Target, a CBS domain-containing protein: MRSIKVRDCMTPQVITIPPTMEVVEAIRILLENDITAVPVVDENGGLVGILSETDCLQGTLMGGYFSQEGSIVGESMTRDVLTVSPYDDIITAYEHFMKAHAFRVPVIEDSALVGMLSPKDVMSAVLEFYETPTTHKAV

Starting antibody Fv, numbered sequentially along each chain: VH: EVTLKESGPALVKPTQTLTLTCTFSGFSGSVSVVPAGWIRQPPGKALEWLANIGVADQKYYNPSLKNRLTISKDTSKNQVVLTMTNMDPVDTATYYCARLSNPYIQVWGQGTMVTVSS VL: DIQMTQSPSSLSASVGDRVTITCLASEDIGVFLAWYQQKPGKAPKLLIYARRKLQSGVPSRFSGSGSGTDYTLTISSLQPEDFATYYCQQYNINSSTFGGGTKVEIK

Co-folded model of the target and the binder:
Amino acid sequence: MRSIKVRDCMTPQVITIPPTMEVVEAIRILLENDITAVPVVDENGGLVGILSETDCLQGTLMGGYFSQEGSIVGESMTRDVLTVSPYDDIITAYEHFMKAHAFRVPVIEDSALVGMLSPKDVMSAVLEFYETPTTHKAV
Amino acid sequence: EVTLKESGPALVKPTQTLTLTCTFSGFSGSVSVVPAGWIRQPPGKALEWLANIGVADQKYYNPSLKNRLTISKDTSKNQVVLTMTNMDPVDTATYYCARLSNPYIQVWGQGTMVTVSS
Amino acid sequence: DIQMTQSPSSLSASVGDRVTITCLASEDIGVFLAWYQQKPGKAPKLLIYARRKLQSGVPSRFSGSGSGTDYTLTISSLQPEDFATYYCQQYNINSSTFGGGTKVEIK
């Protein structure tokens, strides 16, 4: 039976930010691009973290709100990032979500970010396969 | 809602360098917070991707044109800039700037016609 | 470099017809496919991204499907404003290529 691969259901997301960026700028990027998390990469494109809405709020409201100093992405980001391969099957990806208590993971191919995977992405793909006509458009 | 406006020379001689600018307006923040790109379309022909620039200044180029292209941002003018060297009559096309999402093109500029002739 | 073969290059159809346009990729491109509509003298407009996700403001008569190398744009009931040229695009992180286009003309 053909398995559903991560590459078949992931959200393509190639927007990344450096760890040296100010968190306020990262907030603008999240809002302007309608995304809730952004991978953090170094100068060589290597993944060094992920910055979520929660990380942004913690970095601004808890760390810098009562001072005039801005927080940088590297100080607020989550460093222990679970990743998956685009060639992993969705069962493997689901097991990673459960083990890490993560609900969004970067998809990495050959050390490069190629997308993000969420449970919603997986559910959408499962629904599509169950609703696909068995005739497959009778070629 | 974002609006994109291309500007640059309409007529270029062979071997000259083309410089195009794209001014972003109608959005909060600067060009530094959205990815952008350039696409061209020769008259009556298909679209051809040229270059993308990411929010962290990551630059990606069409491999067949890589040695001729430079993409950059000028945040002081809220612009994305494309430079293309050694222009040839085959490069005659409408050039579009683009506001990217990831990295499909969410918003296109109106396009600017560039003619390369002696 | 990934090549996109779009077919047909043109078609004629009547209002109310179901229209299907196909793109074939030279290798598996997963979800990295978009569809654009271009009317004469105008810039293209995004219809579909991530092979099947509909852009905001695009009518529900447009749909995208496919996986691997075979992708399809479907217009379930053609309307007068749908006569245009349609392009597919693969948008891999390092490169991007467009299909040759499909001109949809009134019959």
């Amino acid at each position: 039976m053909r398995s559903i691969k991560v590459r078949d259901c992931m959200t393509p997301q190639v927007i990344t930010i450096p760890p040296t960026m100010e968190v306020v700028e990262a907030i603008r990027i999240l809002l302007e691009n309608d995304i809730t998390a952004v991978p953090v990469v170094d100068e060589n494109g290597g993944l060094v973290g992920i910055l979520s809405e929660t990380d942004c709020l913690q970095g601004t409201l808890m760390g810098g709100y009562f001072s005039q100093e801005g927080s940088i992405v590297g100080e607020s980001m989550t460093r222990d990032v679970l990743t998956v391969s685009p060639y992993d099957d969705i069962i493997t990806a689901y097991e990673h979500f459960m083990k890490a208590h993560a609900f969004r993971v970067p998809v990495i191919e050959d050390s490069a970010l190629v997308g993000m995977l969420s449970p919603k992405d997986v559910m959408s793909a499962v629904l599509e396969f169950y609703e696909t006509p068995t005739t497959h458009k009778a070629v | 809602e974002v609006t994109l406006k291309e500007s640059g020379p309409a007529l270029v001689k062979p071997t000259q360098t083309l410089t195009l600018t794209c001014t972003f307006s109608g959005f909060s923040g600067s060009v530094s917070v959205v990815p952008a790109g350039w696409i061209r379309q020769p008259p009556g022909k298909a679209l051809e991707w040229l270059a993308n620039i990411g929010v962290a200044d990551q630059k990606y180029y069409n491999p067949s044109l890589k040695n001729r292209l430079t993409i950059s941002k000028d945040t002081s003018k809220n612009q994305v800039v494309l430079t293309m060297t050694n222009m040839d009559p085959v490069d005659t096309a409408t050039y579009y700037c683009a506001r990217l999402s990831n990295p499909y093109i969410q918003v296109w500029g109106q396009g600017t016609m560039v003619t390369v002739s002696s | 470099d990934i090549q996109m073969t779009q077919s047909p290059s043109s078609l004629s159809a009547s209002v109310g017809d179901r229209v299907t346009i196909t793109c074939l990729a030279s290798e598996d491109i997963g979800v990295f496919l978009a569809w654009y509509q271009q009317k004469p003298g105008k810039a293209p407009k995004l219809l579909i991204y991530a092979r099947r996700k509909l852009q905001s403001g695009v009518p529900s008569r447009f749909s995208g499907s496919g996986s691997g190398t075979d992708y399809t744009l479907t217009i379930s009931s053609l309307q007068p404003e749908d006569f245009a040229t349609y392009y597919c695009q693969q948008y891999n992180i390092n490169s991007s290529t467009f299909g040759g286009g499909t001109k949809v003309e009134i019959k």

All structures and outcomes here were computed, and none was checked by experiment.

## Variant 1: CDR-L1

Light-chain V31->M ranked worse than the starting design, which remained the parent. Valine had rested against target D8, C9, M10 and P12, with a backbone hydrogen bond to R7. The variant could not be placed reliably, perhaps because methionine was too long for this site.

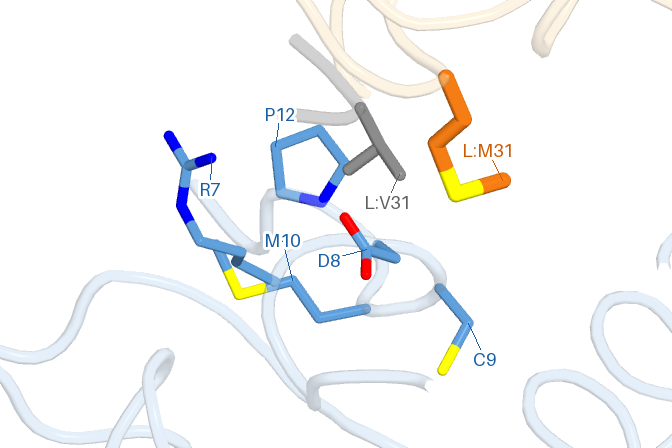
Light-chain V31->M near target R7–M10 and P12, with the old side chain gray, the new one orange and target residues blue. Throughout, dashed lines are the polar contacts of just the one model drawn; the text goes by what most predictions agree on, which may be fewer bonds.

## Variant 2: CDR-H2 and CDR-L2

Heavy-chain V55->N with light-chain R52->Y was predicted to be damaging. Valine had covered target I15 and I29, and arginine had formed a salt bridge with target E128. No dependable complex emerged; losing either the hydrophobic contact or the charge pair could have been responsible.

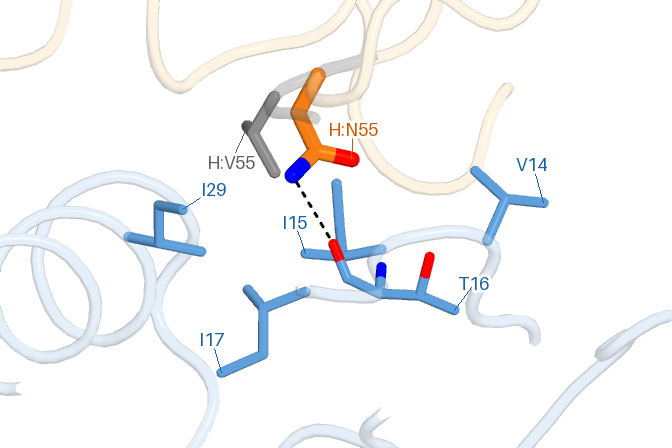
Heavy-chain V55->N near target I15 and I29.

## Variant 3: CDR-H2

The predicted effect of heavy-chain A56->D was negative. Alanine had only grazed target T16 and P18, and the variant's binding mode was uncertain. A charge may have been unwelcome so near the hydrophobic contacts of heavy-chain V55.

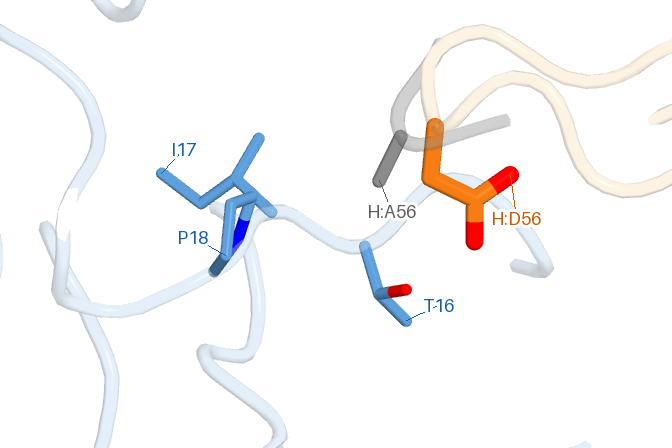
Heavy-chain A56->D near target T16, I17 and P18.

## Variant 4: CDR-L1 and CDR-L3

Light-chain V31->N and N92->Y together ranked better and were carried forward. N31 kept the backbone bond to target R7 and added hydrogen bonds to the D8 and M10 backbone, which valine's side chain could not make. Y92 lay against target R7 and hydrogen-bonded to E109, where asparagine had made no lasting contact. Either change could have supplied the gain.

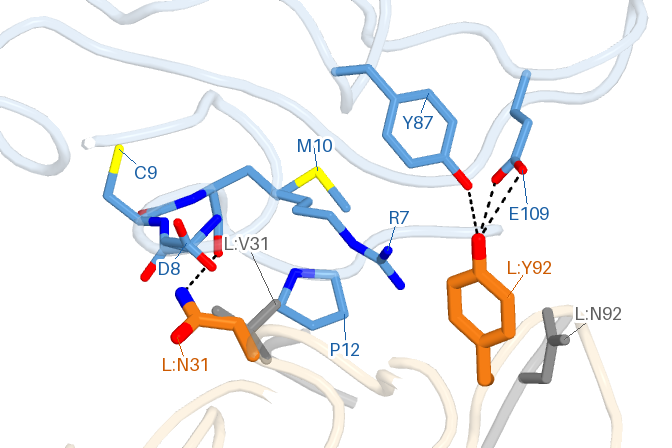
Light-chain V31->N and N92->Y near target R7, D8, M10 and E109.

## Variant 5: CDR-H3

Heavy-chain N102->P was predicted to be tolerated, ranking about level, and was not kept. Asparagine had lain along target P12–I15, bonding to the V14 and I15 backbone. Proline retained only the I15 packing, and light-chain F32 lost target V114. The contacts did not explain why these losses cost so little.

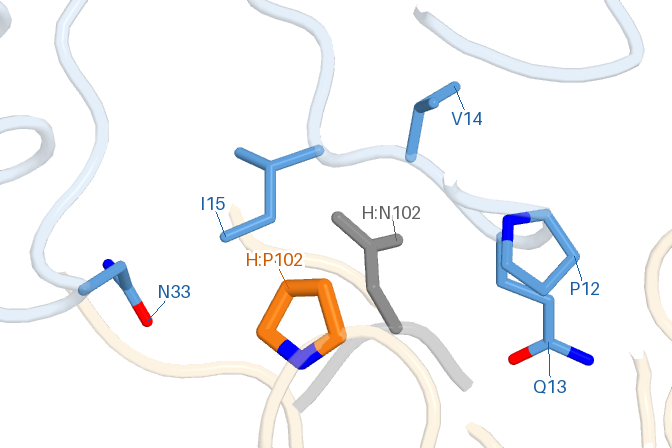
Heavy-chain N102->P near target P12–I15.

## Variant 6: CDR-L3

Predicted affinity decreased with light-chain Y92->R and I93->A. Position 92 gave up its packing on target R7 and its bond to E109, and alanine lost isoleucine's contact with target V114. Heavy-chain N102 also lost its bonds to the target backbone. Placing a positive charge near target R7 may have contributed.

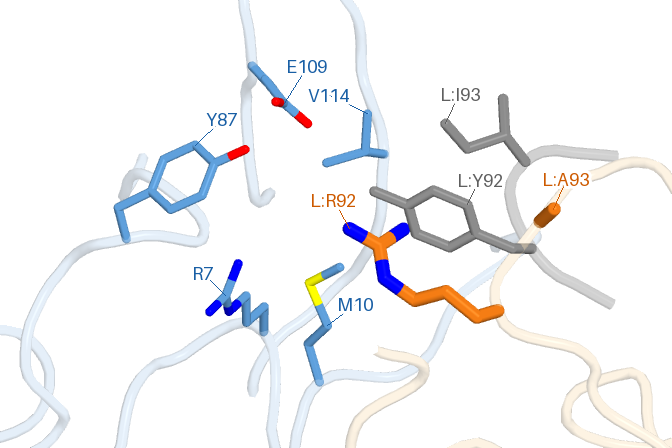
Light-chain Y92->R and I93->A near target R7, E109 and V114.

## Variant 7: CDR-H1

Heavy-chain V33->F ranked far lower than the parent. Valine had fitted against helical target residues I29 and E32, its backbone bonding to N33. No convincing arrangement was found with phenylalanine, suggesting too little room for a ring against the helix.

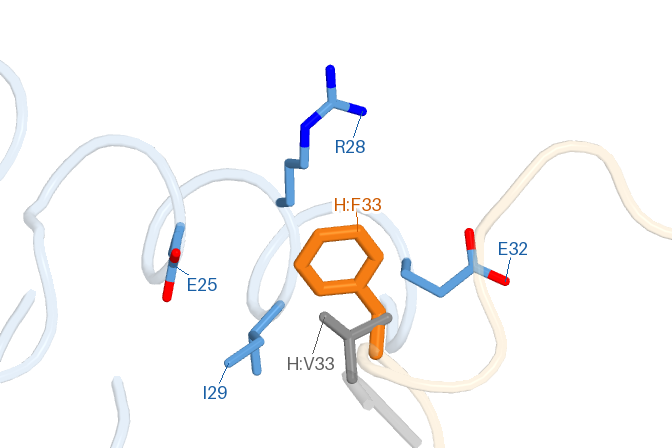
Heavy-chain V33->F near target R28, I29 and E32.

## Variant 8: CDR-L1

Light-chain F32->G was predicted to be advantageous and entered the parent. The ring had contacted target M10, P12 and V114, whereas glycine merely brushed P12. Elsewhere, light-chain Y91 gained a backbone bond to target Q13, heavy-chain P103 met that same residue, and heavy-chain Q58 bonded to the target T16 backbone, although heavy-chain N102 lost contacts. Removing the ring may have let neighboring loops settle better around the target.

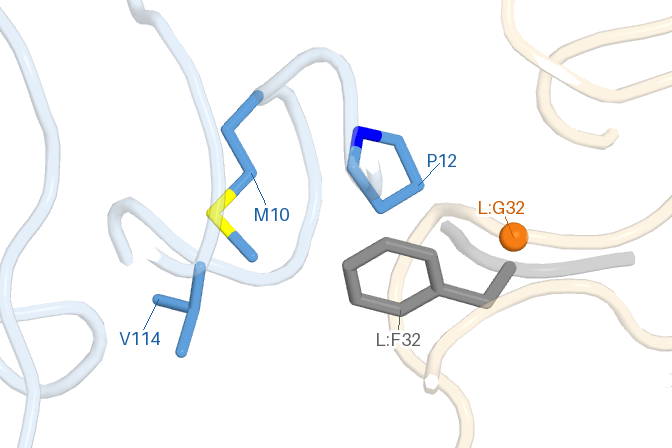
Light-chain F32->G near target M10, P12 and V114.

## Variant 9: CDR-L1 and CDR-L3

Light-chain G30->L with Y92->R had a strongly negative predicted effect. Leucine reached target M10, P86 and V114, where glycine had only skimmed R7 and D8. Arginine traded tyrosine's packing on target R7, M10 and P12 for a salt bridge with E109. Light-chain D28 lost its backbone bond and packing with target R7, so the added contacts may have displaced more useful ones.

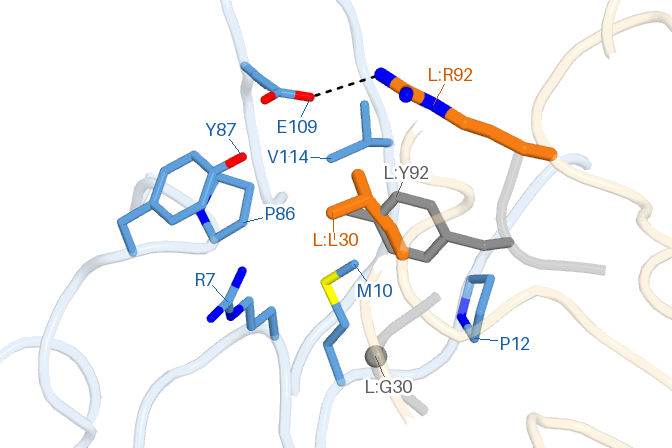
Light-chain G30->L and Y92->R near target R7, M10, E109 and V114.

## Variant 10: CDR-L2 and CDR-L3

With light-chain R52->N and I93->L, the design ranked lower. Arginine had bonded to the target S124 backbone and paired with E128, which the shorter, neutral asparagine scarcely reached. Leucine gained packing on target V114, but this and other new contacts apparently did not compensate.

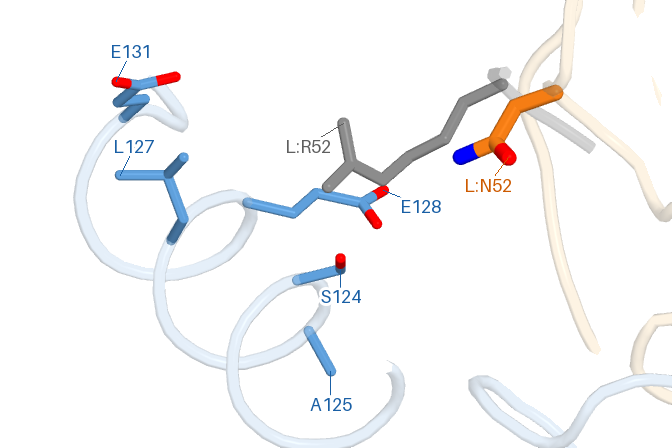
Light-chain R52->N near target S124 and E128.

## Variant 11: CDR-H3 and CDR-L3

Heavy-chain R99->T plus light-chain Y92->R was predicted to be severely damaging. R99 had bonded to the target E32 backbone, and Y92 had covered target R7, M10 and P12. Threonine was probably too short to keep that bond, but there was no trustworthy structure, and the two effects could not be separated.

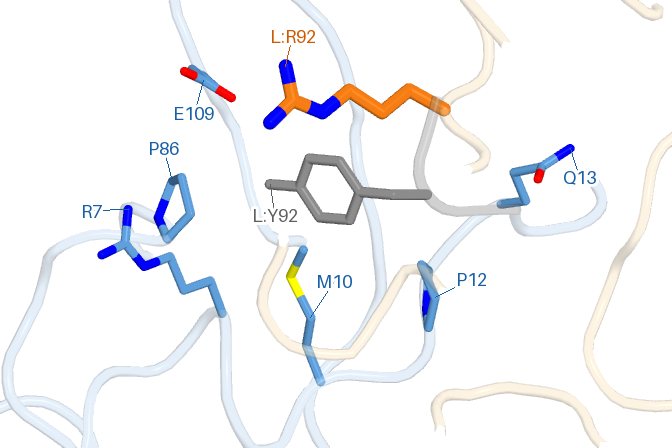
Light-chain Y92->R near target R7, M10 and P12.

## Variant 12: CDR-L3

Light-chain Y92->T left predicted affinity about unchanged, and the parent kept tyrosine. Threonine made no persistent contact, and light-chain Y91 lost its bond to target Q13. The ring's packing on target R7, M10 and P12 therefore seemed dispensable, and its loss alone was unlikely to explain the R92 variants.

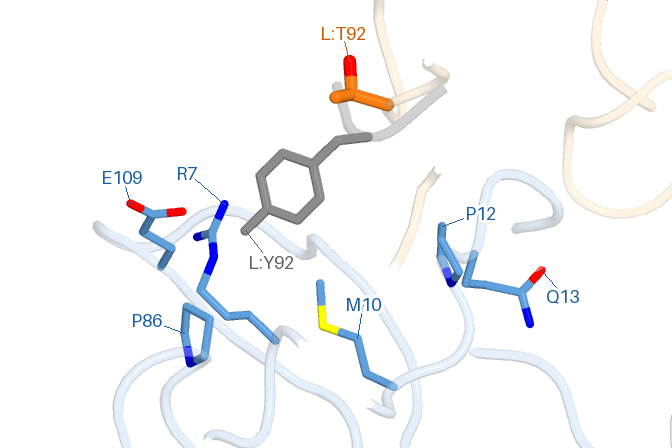
Light-chain Y92->T near target R7, M10, P12 and Q13.

## Variant 13: CDR-H2 and CDR-L1

The combination of heavy-chain V55->A and light-chain D28->P ranked worse. Alanine still touched target I15 and I29. Proline stayed against target R7 but lost aspartate's salt bridge and backbone bond, and light-chain N31 lost its own bond to that arginine. A looser hold on R7 seemed the likelier cause, though neither change was tried alone.

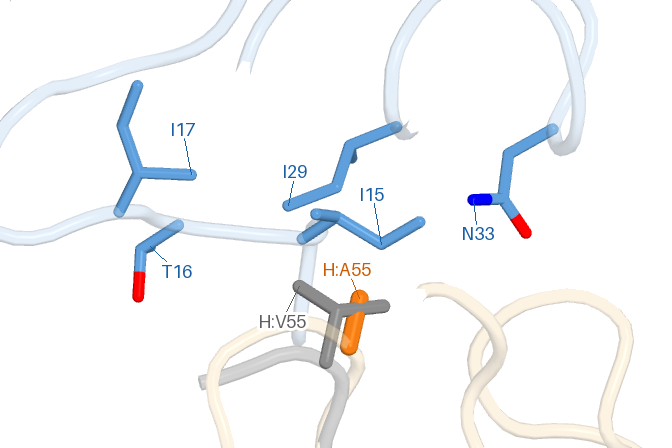
Heavy-chain V55->A near target I15 and I29.

## Variant 14: CDR-L1 and CDR-L2

Predicted affinity decreased sharply with light-chain N31->K and R51->N. Lysine kept the bond to target C9 and paired with D121, but lost the bonds to R7 and M10. Replacing R51 removed a bond to the target D8 backbone and a salt bridge with E128. The new charge pair appeared a poor substitute for that network.

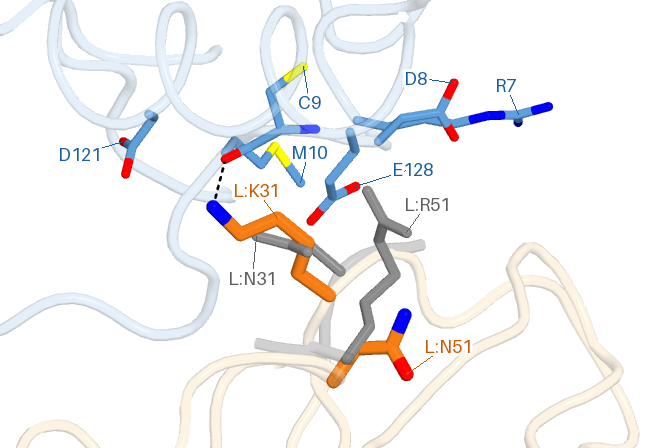
Light-chain N31->K and R51->N near target R7–M10, D121 and E128.

## Variant 15: CDR-H3 and CDR-L3

Heavy-chain P103->G with light-chain I93->A ranked higher and became the parent. Glycine largely gave up proline's packing on target Q13, while the A93 backbone bonded to this glutamine, which isoleucine had hardly touched. Light-chain Y92 and N94 and heavy-chain N102 also gained bonds to it, as light-chain Y91 lost its own. The smaller residues may have let both loops close around Q13. I93->A had also appeared in lower-ranked variant 6, so any benefit from it may depend on context.

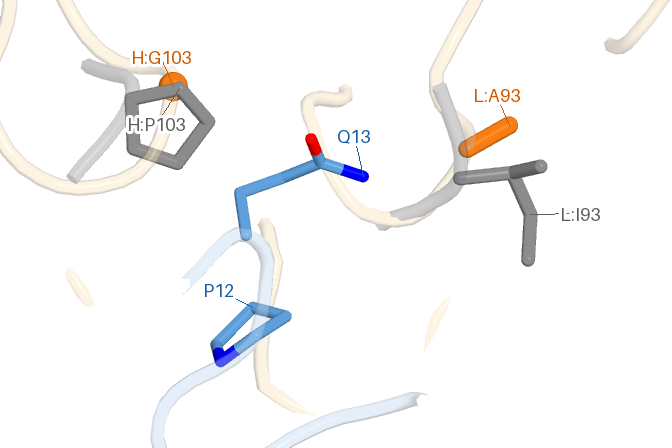
Heavy-chain P103->G and light-chain I93->A near target P12 and Q13.

## Variant 16: CDR-L1 and CDR-L3

For light-chain D28->E and A93->L, the predicted effect was negative. Glutamate preserved the salt bridge with target R7 but not the backbone bond. Leucine kept its bond to target Q13 and added packing on V114. Light-chain Y92 and N94 and heavy-chain N102 lost their bonds to target Q13, and replacements from light-chain Y91 and S95 apparently fell short.

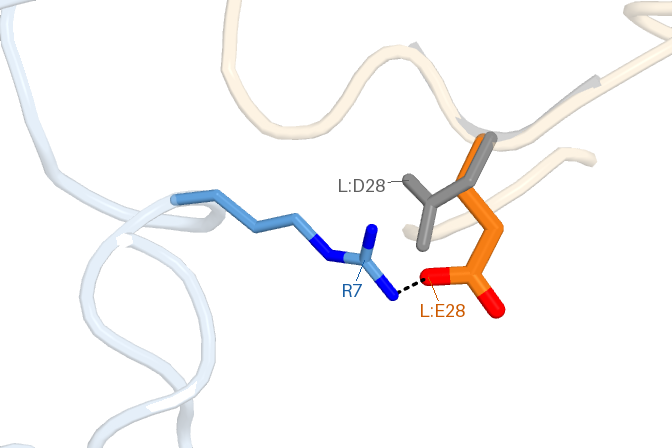
Light-chain D28->E near target R7.

## Variant 17: CDR-L1 and CDR-L3

Light-chain G32->Y and Y91->F ranked much worse. Y32 contacted target P12 and V114 and bonded to the Q13 and V114 backbone, while position 91 stayed against P12. However, light-chain N31 lost its bond to target R7, and heavy-chain N102 its bond to target Q13. As variant 8 had suggested, a ring at 32 may have held neighboring residues away, though Y91->F could also have contributed.

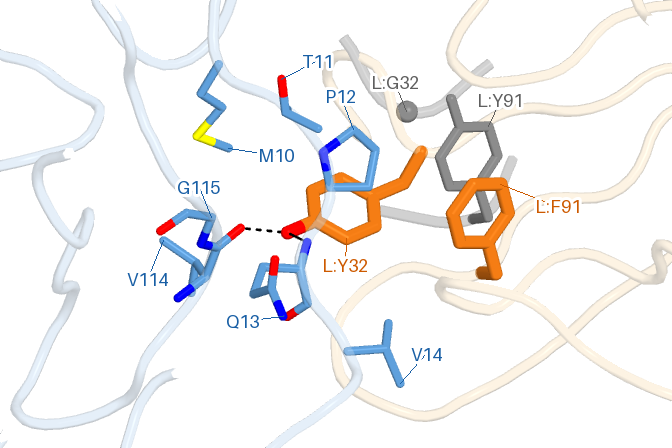
Light-chain G32->Y and Y91->F near target P12, Q13 and V114.

## Final design

Variant 15 was the best overall and ranked far above the start. It carried heavy-chain P103->G and light-chain V31->N, F32->G, N92->Y and I93->A.

Final sequence: VH: EVTLKESGPALVKPTQTLTLTCTFSGFSGSVSVVPAGWIRQPPGKALEWLANIGVADQKYYNPSLKNRLTISKDTSKNQVVLTMTNMDPVDTATYYCARLSNGYIQVWGQGTMVTVSS VL: DIQMTQSPSSLSASVGDRVTITCLASEDIGNGLAWYQQKPGKAPKLLIYARRKLQSGVPSRFSGSGSGTDYTLTISSLQPEDFATYYCQQYYANSSTFGGGTKVEIK

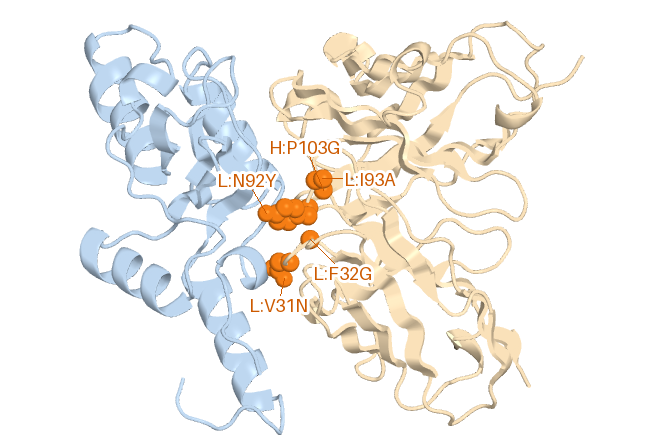
The final complex, with the target pale blue, the binder pale orange and side chains that differ from the start as orange spheres.

The predictions favored a binder that followed target R7–T16 with hydrogen bonds, many involving backbone. On the light chain, this meant aspartate at 28 for target R7, asparagine at 31 for the adjoining backbone, and arginines at 51 and 52 facing target E128. Small residues at light-chain 32 and 93 and heavy-chain 103 accompanied the network around target Q13. On the heavy chain, compact hydrophobic V33, P35 and V55 covered the patch around target I15 and I29, while the long R99 reached the target E32 backbone.

Light-chain 92 accepted tyrosine or threonine, and heavy-chain 102 asparagine or proline. The predictions disfavored rings at heavy-chain 33 and light-chain 32, long side chains at light-chain 31, and aspartate at heavy-chain 56. Light-chain R92 and L93 always ranked lower, though only ever alongside another change. Extra side-chain contacts tended not to help when the existing bonds to target R7 or Q13 were disturbed.